Client: A loop phenylalanine stands out at this site on a lipocalin-like domain-containing protein from Flavobacteriia. How does the starting nanobody meet it?

The target sequence is: MRNLILLLILISVTACSNNSKEMVNAMEGYWNIETVTLPDGSEREFPFSNHMDHFEIEGYNGVKNRVSPTYDGGFINYGSPVSFTWEVVDQDVVLTFKDGDSRYQQTLKKCNGSTLILLHDNGTEYIYKAHENAQE

The starting binder is: ELQLVESGGGLVQAGGSLTVSCAASGDIDNIISMGWSRQAPGKERELVAEINFLDNTNYADTVKGRFTISRDNAKNTLYLQMNSLKPEDTAMYYCAAITDRGPFLEFHWGQGTQVTVSG

Folding the sequences together gives this model.
């Protein structure tokens, strides 16, 4: 009875850590910004399809690239890449971006195969939809 | 601060042509994409056309072949040439821009210009 309780607690802790890694790994890929929610709660729809964020994830490190799709189904980078790291702080998955001497944080609120939500440290929320790659 | 001012809207007969313009001023150096959206009464705002700083363009299916987006970097002006206009093209046309000034993108909208197609 005691050993089963200890095992359940250990499994629960391990499952929470794996869920954060799974959510961050799901950021890998190409994303279009669909909606931006401002700190005052107002929303702006962004129908622009020629701007995407591309996230590359490796362990606790990542890179954000700004890209535009090309007519042949590929992508062209058109901004400086931004490196980041991630960690869990109090139950939140917090990304720390470093762009030259500048640093900012975003909280990963949601990421599955179709929807990504990042809360910027200024209170702005970015809602993305996954871009389906026509090459596959 | 980036300012976007649309002009050139008006009344035009079906089958006619019209050019709307968007003059950009202020913090223009970091514009990475511009575009046109439109909103008819009782309808959701929809993308019409977009162009990024690499001149990659995209058009809504409803306007392909009839509308052309372009820009004049010397005048910092975005254009939408609208040909073969239809009554369903009647809407408020909004200029929009995305700027990249550091850690995050900023999004800007003009106040719009009305296009009315009669007939």
């Amino acid at each position: 009875m005691r050993n089963l309780i200890l095992l359940l607690i250990l499994i629960s802790v391990t499952a929470c850590s794996n869920n954060s890694k799974e959510m961050v790994n799901a950021m890998e890929g190409y994303w279009n910004i669909e909606t931006v929610t401002l700190p005052d709660g107002s929303e702006r729809e962004f129908p622009f399809s020629n701007h995407m964020d591309h996230f590359e994830i490796e362990g606790y490190n990542g890179v954000k690239n700004r890209v535009s799709p090309t007519y042949d189904g590929g992508f062209i980078n058109y901004g400086s890449p931004v490196s980041f790291t991630w960690e869990v702080v109090d139950q939140d998955v917090v990304l720390t971006f470093k762009d030259g001497d500048s640093r900012y944080q975003q909280t990963l609120k949601k990421c599955n195969g179709s929807t990504l939500i990042l809360l910027h440290d200024n209170g702005t929320e970015y809602i993305y939809k996954a871009h389906e790659n026509a090459q596959e | 601060e980036l300012q976007l001012v649309e002009s050139g809207g008006g009344l035009v007969q079906a089958g006619g042509s019209l050019t709307v313009s968007c003059a950009a001023s202020g913090d223009i150096d970091n514009i990475i994409s511009m575009g046109w959206s439109r909103q008819a009464p009782g309808k959701e705002r929809e993308l019409v056309a977009e162009i990024n700083f690499l001149d990659n363009t995209n058009y809504a299916d409803t306007v392909k072949g009839r509308f052309t987006i372009s820009r004049d970097n010397a005048k910092n002006t975005l254009y939408l040439q609208m040909n073969s206009l239809k009554p369903e093209d009647t809407a408020m046309y909004y200029c929009a821009a995305i700027t990249d000034r550091g850690p995050f993108l900023e999004f800007h909208w003009g106040q719009g210009t009305q296009v009315t197609v009669s007939g």

Consultant: All structures and binding outcomes here are a model's predictions, not assay measurements. Numbering runs sequentially along each chain, without an antibody scheme. That residue is target Phe48, and binder Ser33, Glu50, Ala96 and Ile98 gather around it. The binder's CDR2 loop hydrogen-bonds to target Ser49, Asn50, Ser68 and Pro69, while CDR3 reaches target Arg66, Tyr104 and Tyr126. Each mutant is compared with the parent, meaning the best binder so far.

Client: What happens with glutamate 50 to histidine and asparagine 56 to aspartate?

Consultant: Predicted binding is weaker. In the parent, Glu50 hydrogen-bonds to target Ser49 and Asn50, and binder Asn56 to target Asn50, Ser68 and Pro69. The mutant has no reliable placement, so disruption of that network is only an inference.

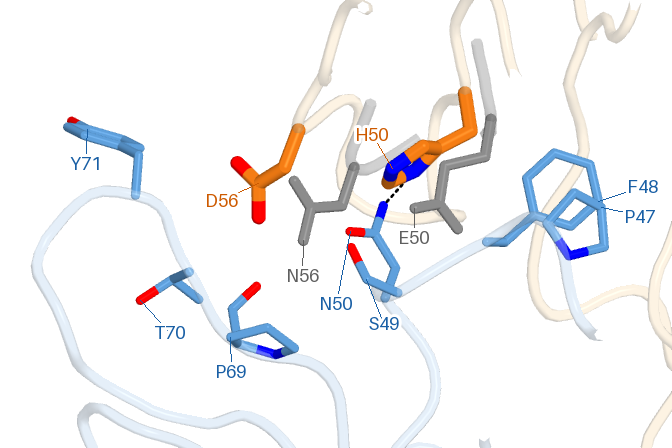
Glutamate 50 to histidine and asparagine 56 to aspartate, with old side chains gray, new ones orange, and target residues including Phe48, Asn50 and Pro69 blue. Each close-up shows one of several predicted models, with close polar atoms joined by dashes; the discussion ignores those that don't recur across predictions.

Client: And phenylalanine 53 to leucine with alanine 97 to valine?

Consultant: This mutant underperforms in silico. Binder Phe53 rests against target Tyr78, while binder Ala97 only grazes target Phe48. Losing an aromatic pairing could matter, but the new arrangement is uncertain.

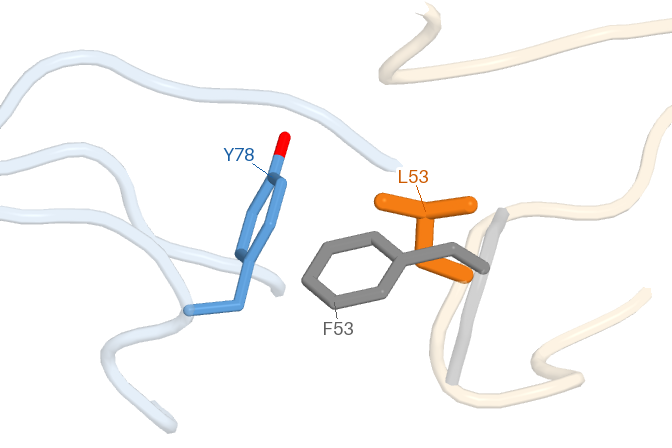
Phenylalanine 53 to leucine, beside target Tyr78.

Client: What about aspartate 100 to tyrosine and phenylalanine 107 to tryptophan?

Consultant: Predicted affinity falls. Binder Asp100 forms a salt bridge with target Arg66, which neutral tyrosine cannot replace. Binder Phe107 lies against target Ile33, Val36 and Tyr126, where tryptophan may be too bulky. Without a dependable pose, both explanations are tentative.

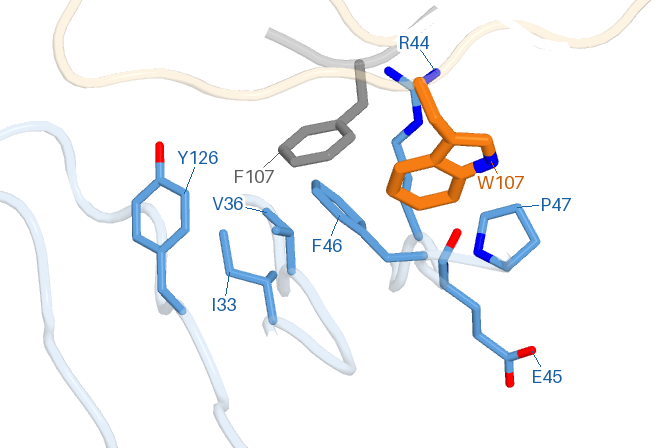
Phenylalanine 107 to tryptophan, near target Ile33, Val36 and Tyr126.

Client: How does glutamate 50 to asparagine fare with isoleucine 98 to valine?

Consultant: Predicted binding is reduced. Both original side chains touch target Phe48, and both replacements are shorter. They may fall short of that loop, though the modelled complex is too uncertain to show it.

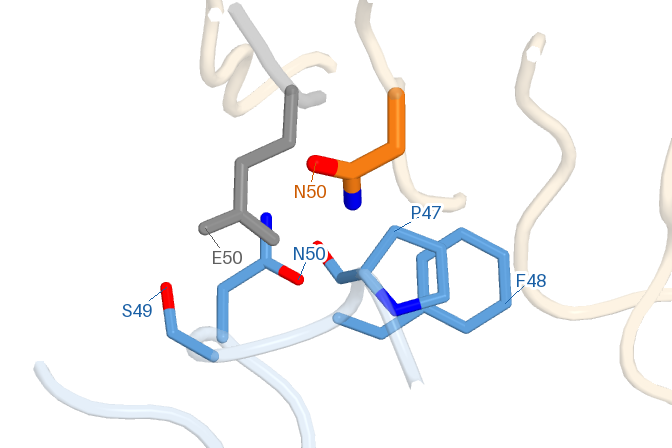
Glutamate 50 to asparagine, beside target Phe48, Ser49 and Asn50.

Client: Take serine 33 to isoleucine with glutamate 50 to methionine.

Consultant: The pair underperforms in silico, with no clear docking position. Binder Ser33 and Glu50 both adjoin target Phe48. Hydrophobic replacements might suit its ring, but methionine cannot reproduce glutamate's hydrogen bonds to the neighbouring target backbone.

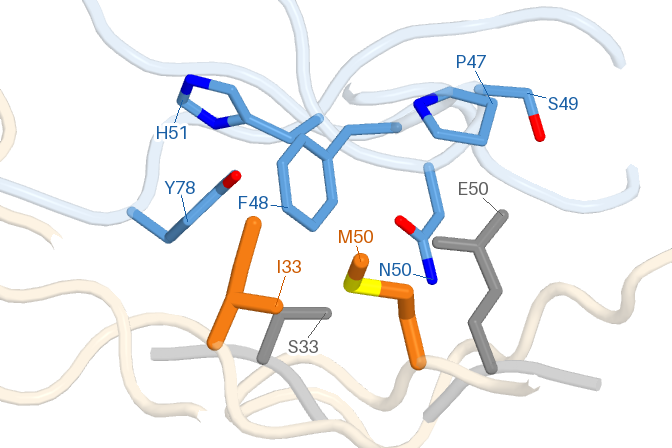
Glutamate 50 to methionine and serine 33 to isoleucine, around target Phe48, Asn50 and His51.

Client: What of threonine 57 to histidine with aspartate 100 to tyrosine?

Consultant: Predicted affinity drops. Binder Thr57 only brushes target Asn50, whereas binder Asp100 pairs with the charge of target Arg66. No trustworthy pose emerges, but both mutants carrying this tyrosine lose ground, suggesting that the salt bridge is useful.

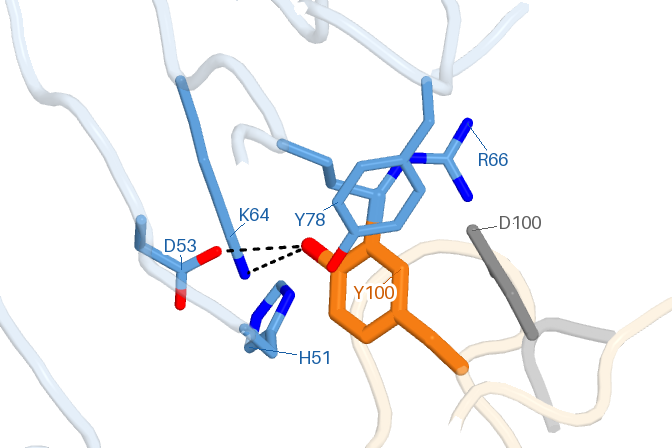
Aspartate 100 to tyrosine, near target Lys64, Arg66 and Tyr78.

Client: And serine 33 to glycine plus asparagine 58 to aspartate?

Consultant: Binding is predicted to be weaker. Glycine removes a side chain that touches target Phe48, and aspartate puts a charge where binder Asn58 hydrogen-bonds to target Ser49. The mutant's own contacts are unresolved.

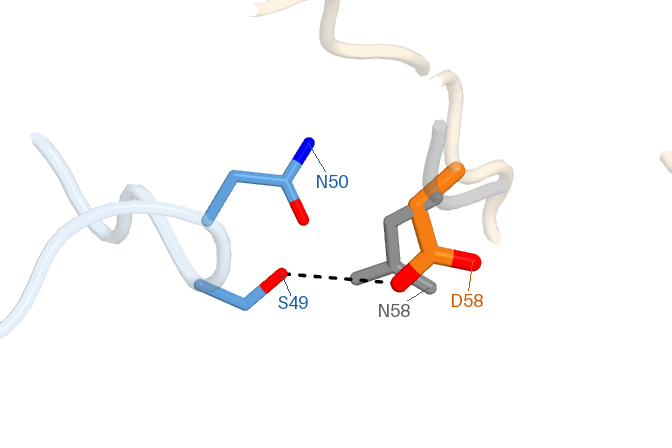
Asparagine 58 to aspartate, beside target Ser49 and Asn50.

Client: How about phenylalanine 53 to glycine and asparagine 56 to leucine?

Consultant: Predicted binding is reduced, so the starting design remains the parent. Glycine gives up the ring that meets target Tyr78, and leucine's side chain cannot hydrogen-bond to target Ser68 or Pro69. The mutant cannot be placed reliably, and either edit could be responsible.

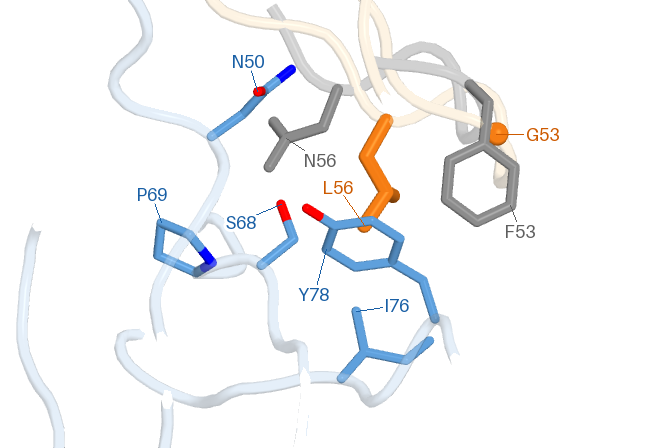
Asparagine 56 to leucine and phenylalanine 53 to glycine, near target Ser68, Pro69 and Tyr78.

Client: What about asparagine 56 to valine and phenylalanine 107 to alanine?

Consultant: Predicted binding is far stronger, and this mutant becomes the parent. The binder shifts: its Val56 trades asparagine's hydrogen bonds for packing against target Thr70 and Tyr71, and its Ala107 meets target Phe46 instead of Ile33, Val36 and Tyr126.

Binder Asn52 gains a hydrogen bond to the backbone of target Pro69, and binder Ile98 and Asp100 reach target Phe46 and Tyr78 respectively. Hydrogen bonds from binder Glu50, Asn58 and Pro103 to target Asn50, Ser49 and Tyr104 are lost. Compact nonpolar side chains may permit a better overall fit, but neither edit can take the credit alone.

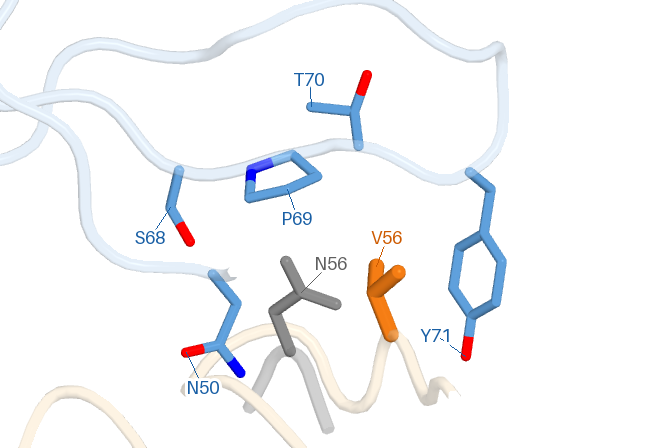
Asparagine 56 to valine, near target Ser68, Thr70 and Tyr71.

Client: From there, what does valine 56 to aspartate with glutamate 106 to proline do?

Consultant: Predicted affinity falls sharply, and no convincing pose remains. Aspartate brings charge to where binder Val56 meets target Thr70 and Tyr71. Binder Glu106 hardly touches target Phe46, but proline could distort CDR3.

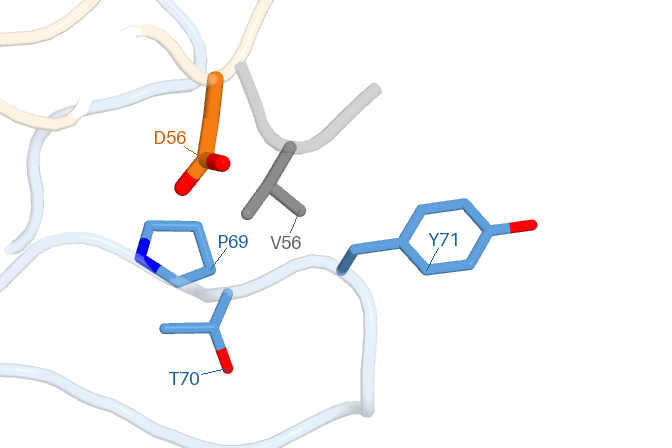
Valine 56 to aspartate, beside target Pro69, Thr70 and Tyr71.

Client: And methionine 34 to leucine with isoleucine 98 to proline?

Consultant: It underperforms the parent in silico. Binder position 34 still skims target Phe48, and binder Pro98 keeps isoleucine's partners, target Phe46, Phe48 and His51, so local contacts explain little. Among changes elsewhere, binder Asp100 stops packing against target Arg66, and binder Glu44 approaches the like-charged target Glu45. Either might contribute.

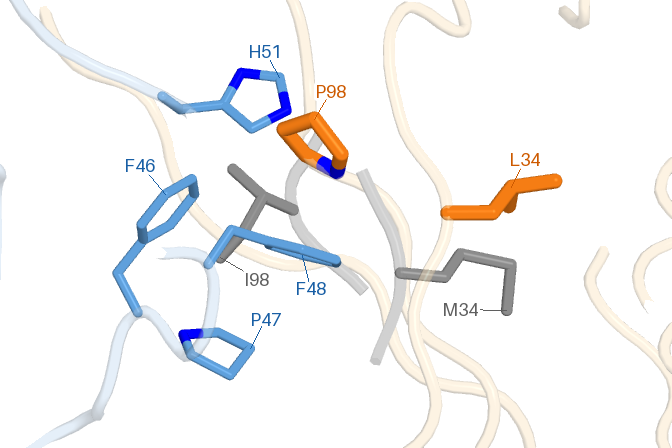
Isoleucine 98 to proline and methionine 34 to leucine, near target Phe46, Phe48 and His51.

Client: What follows from aspartate 55 to glycine and valine 56 to isoleucine?

Consultant: Predicted binding is much weaker. The backbone hydrogen bond from binder Asp55 to target Tyr71 disappears, and binder Ile56 only grazes the region around target Thr70, where valine packs. Binder Asn52 also loses its bond to target Pro69. Glycine's flexibility or isoleucine's extra bulk may unseat CDR2.

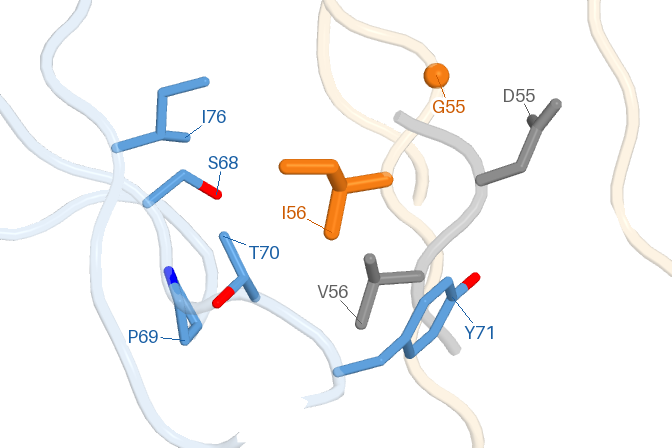
Valine 56 to isoleucine and aspartate 55 to glycine, near target Pro69, Thr70 and Tyr71.

Client: Take serine 33 to aspartate with phenylalanine 104 to glutamate.

Consultant: Predicted affinity rises, and both edits carry forward. Binder Ser33 hydrogen-bonds to target Asn50 in the parent, while aspartate nestles against target Phe48, Asn50 and His51. Binder Phe104 lies against target Tyr104, His120 and Tyr126. Glutamate keeps the Tyr126 contact and adds a salt bridge to target Lys64 and a hydrogen bond to target Gln106.

Together, these gains may outweigh repulsion from nearby target Asp53 and the loss of binder Asn52's bond to target Ser68.

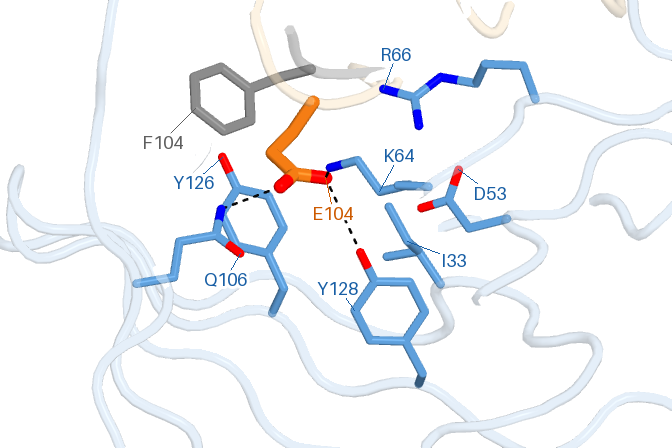
Phenylalanine 104 to glutamate, among target Asp53, Lys64, Gln106 and Tyr126.

Client: What about aspartate 33 to leucine and glutamate 104 to leucine?

Consultant: Predicted binding is greatly reduced. Leucine cannot keep glutamate's links to target Lys64 and Gln106, and it may suit the polar target Asn50 and His51 less well than aspartate does. That is chemical inference, since the mutant has no settled pose.

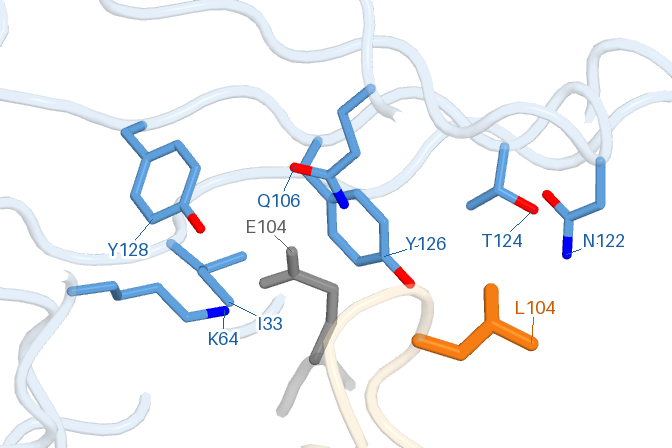
Glutamate 104 to leucine, near target Lys64, Gln106 and Tyr126.

Client: And aspartate 33 to alanine with valine 56 to aspartate?

Consultant: This underperforms by a wide margin in silico, and its placement is uncertain. Alanine offers less to target Phe48, Asn50 and His51, while aspartate replaces a nonpolar contact with target Thr70 and Tyr71. Every mutant with binder Asp56 fares worse, although always alongside another edit.

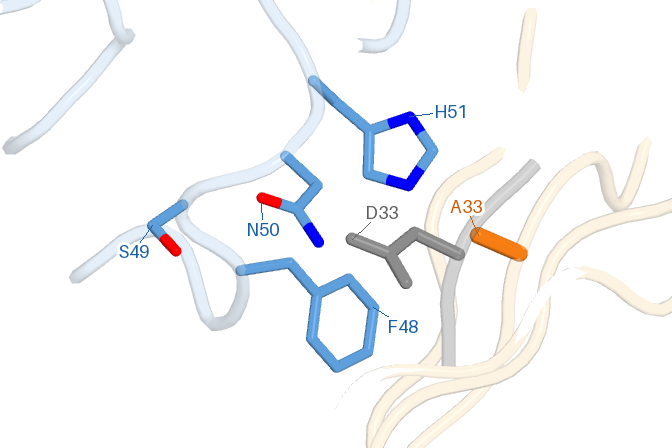
Aspartate 33 to alanine, beside target Phe48, Asn50 and His51.

Client: How do glutamate 50 to threonine and histidine 108 to glutamine fare?

Consultant: Predicted affinity falls. Binder Thr50 still touches target Phe48 and hydrogen-bonds to target Asn50, but lacks glutamate's bonds to the backbone of target Ser49 and Asn50, perhaps because it is too short. Binder position 108 makes no lasting contact in either form.

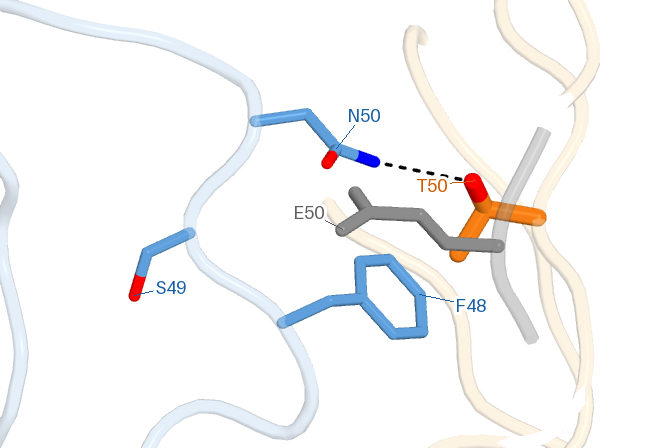
Glutamate 50 to threonine, beside target Phe48, Ser49 and Asn50.

Client: What of isoleucine 32 to valine with leucine 54 to isoleucine?

Consultant: Predicted binding is improved, making this the parent. Binder Val32 keeps the contact with target Tyr78. Binder Ile54 settles against target Thr70, which leucine only brushes, so branching nearer the backbone may fit better here. Binder Asn52 regains its bond to target Ser68 but stops packing against target Asn50. The two edits' contributions cannot be separated.

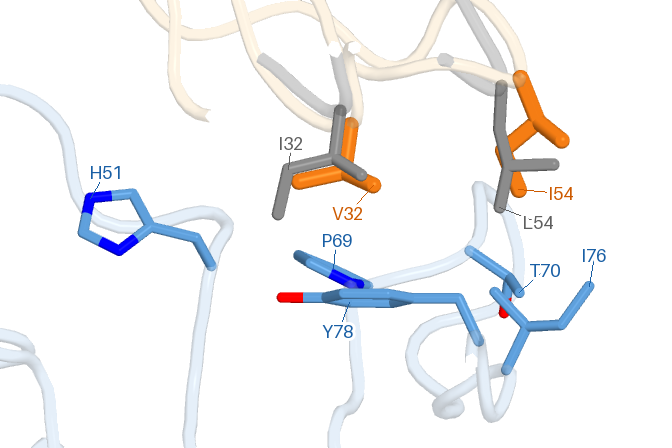
Leucine 54 to isoleucine and isoleucine 32 to valine, near target Thr70, Ile76 and Tyr78.

Client: And alanine 96 to tryptophan with glutamate 104 to tryptophan?

Consultant: Predicted binding is far weaker. Binder Trp96 meets target Pro47, whereas alanine meets target Phe48. Binder Trp104 lies against target His120 and Tyr126 but gives up the links to target Lys64 and Gln106. Binder Asp33 also loses its hold on target Phe48 and Asn50, suggesting that the large rings disturb the fit.

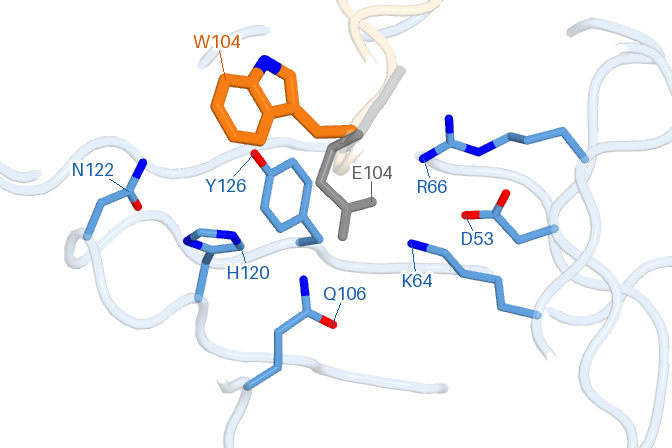
Glutamate 104 to tryptophan, near target Lys64, Gln106, His120 and Tyr126.

Client: Which design comes out best overall?

Consultant: The one combining isoleucine 32 to valine, serine 33 to aspartate, leucine 54 to isoleucine, asparagine 56 to valine, phenylalanine 104 to glutamate and phenylalanine 107 to alanine. Its predicted binding is far stronger than the starting design's, and its interface is modelled with confidence.

Its sequence is: ELQLVESGGGLVQAGGSLTVSCAASGDIDNIVDMGWSRQAPGKERELVAEINFIDVTNYADTVKGRFTISRDNAKNTLYLQMNSLKPEDTAMYYCAAITDRGPELEAHWGQGTQVTVSG

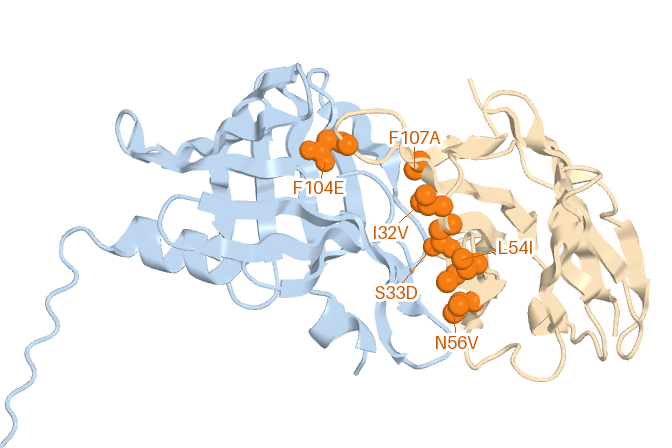
The whole final complex, with the target pale blue, the binder pale orange, and side chains that differ from the start as orange spheres.

Client: So what does this target want from a binder?

Consultant: The predictions favor acidic side chains with specific partners. Binder Asp33 and Glu50 flank target Phe48 and hydrogen-bond to its loop's backbone, while binder Asp100 and Glu104 pair with target Arg66 and Lys64. Binder Asn52 adds neutral hydrogen bonds to target Ser68 and Pro69.

Around these, they favor closely fitted nonpolar groups: binder Ile54 and Val56 at the target's Thr70 and Tyr71 patch, binder Val32 and Phe53 on target Tyr78, and binder Ala96, Ile98 and Ala107 along the target loop from Phe46 to His51.

They disfavor replacing binder Glu50, removing the acids at binder positions 33, 100 and 104, and introducing aspartate at 56, proline at 98 or 106, or tryptophan at 96 or 107. Hydrophobicity alone seems insufficient at binder position 56, since the leucine and isoleucine mutants both underperform in silico. Because the edits all come in pairs, each single-position preference remains an inference.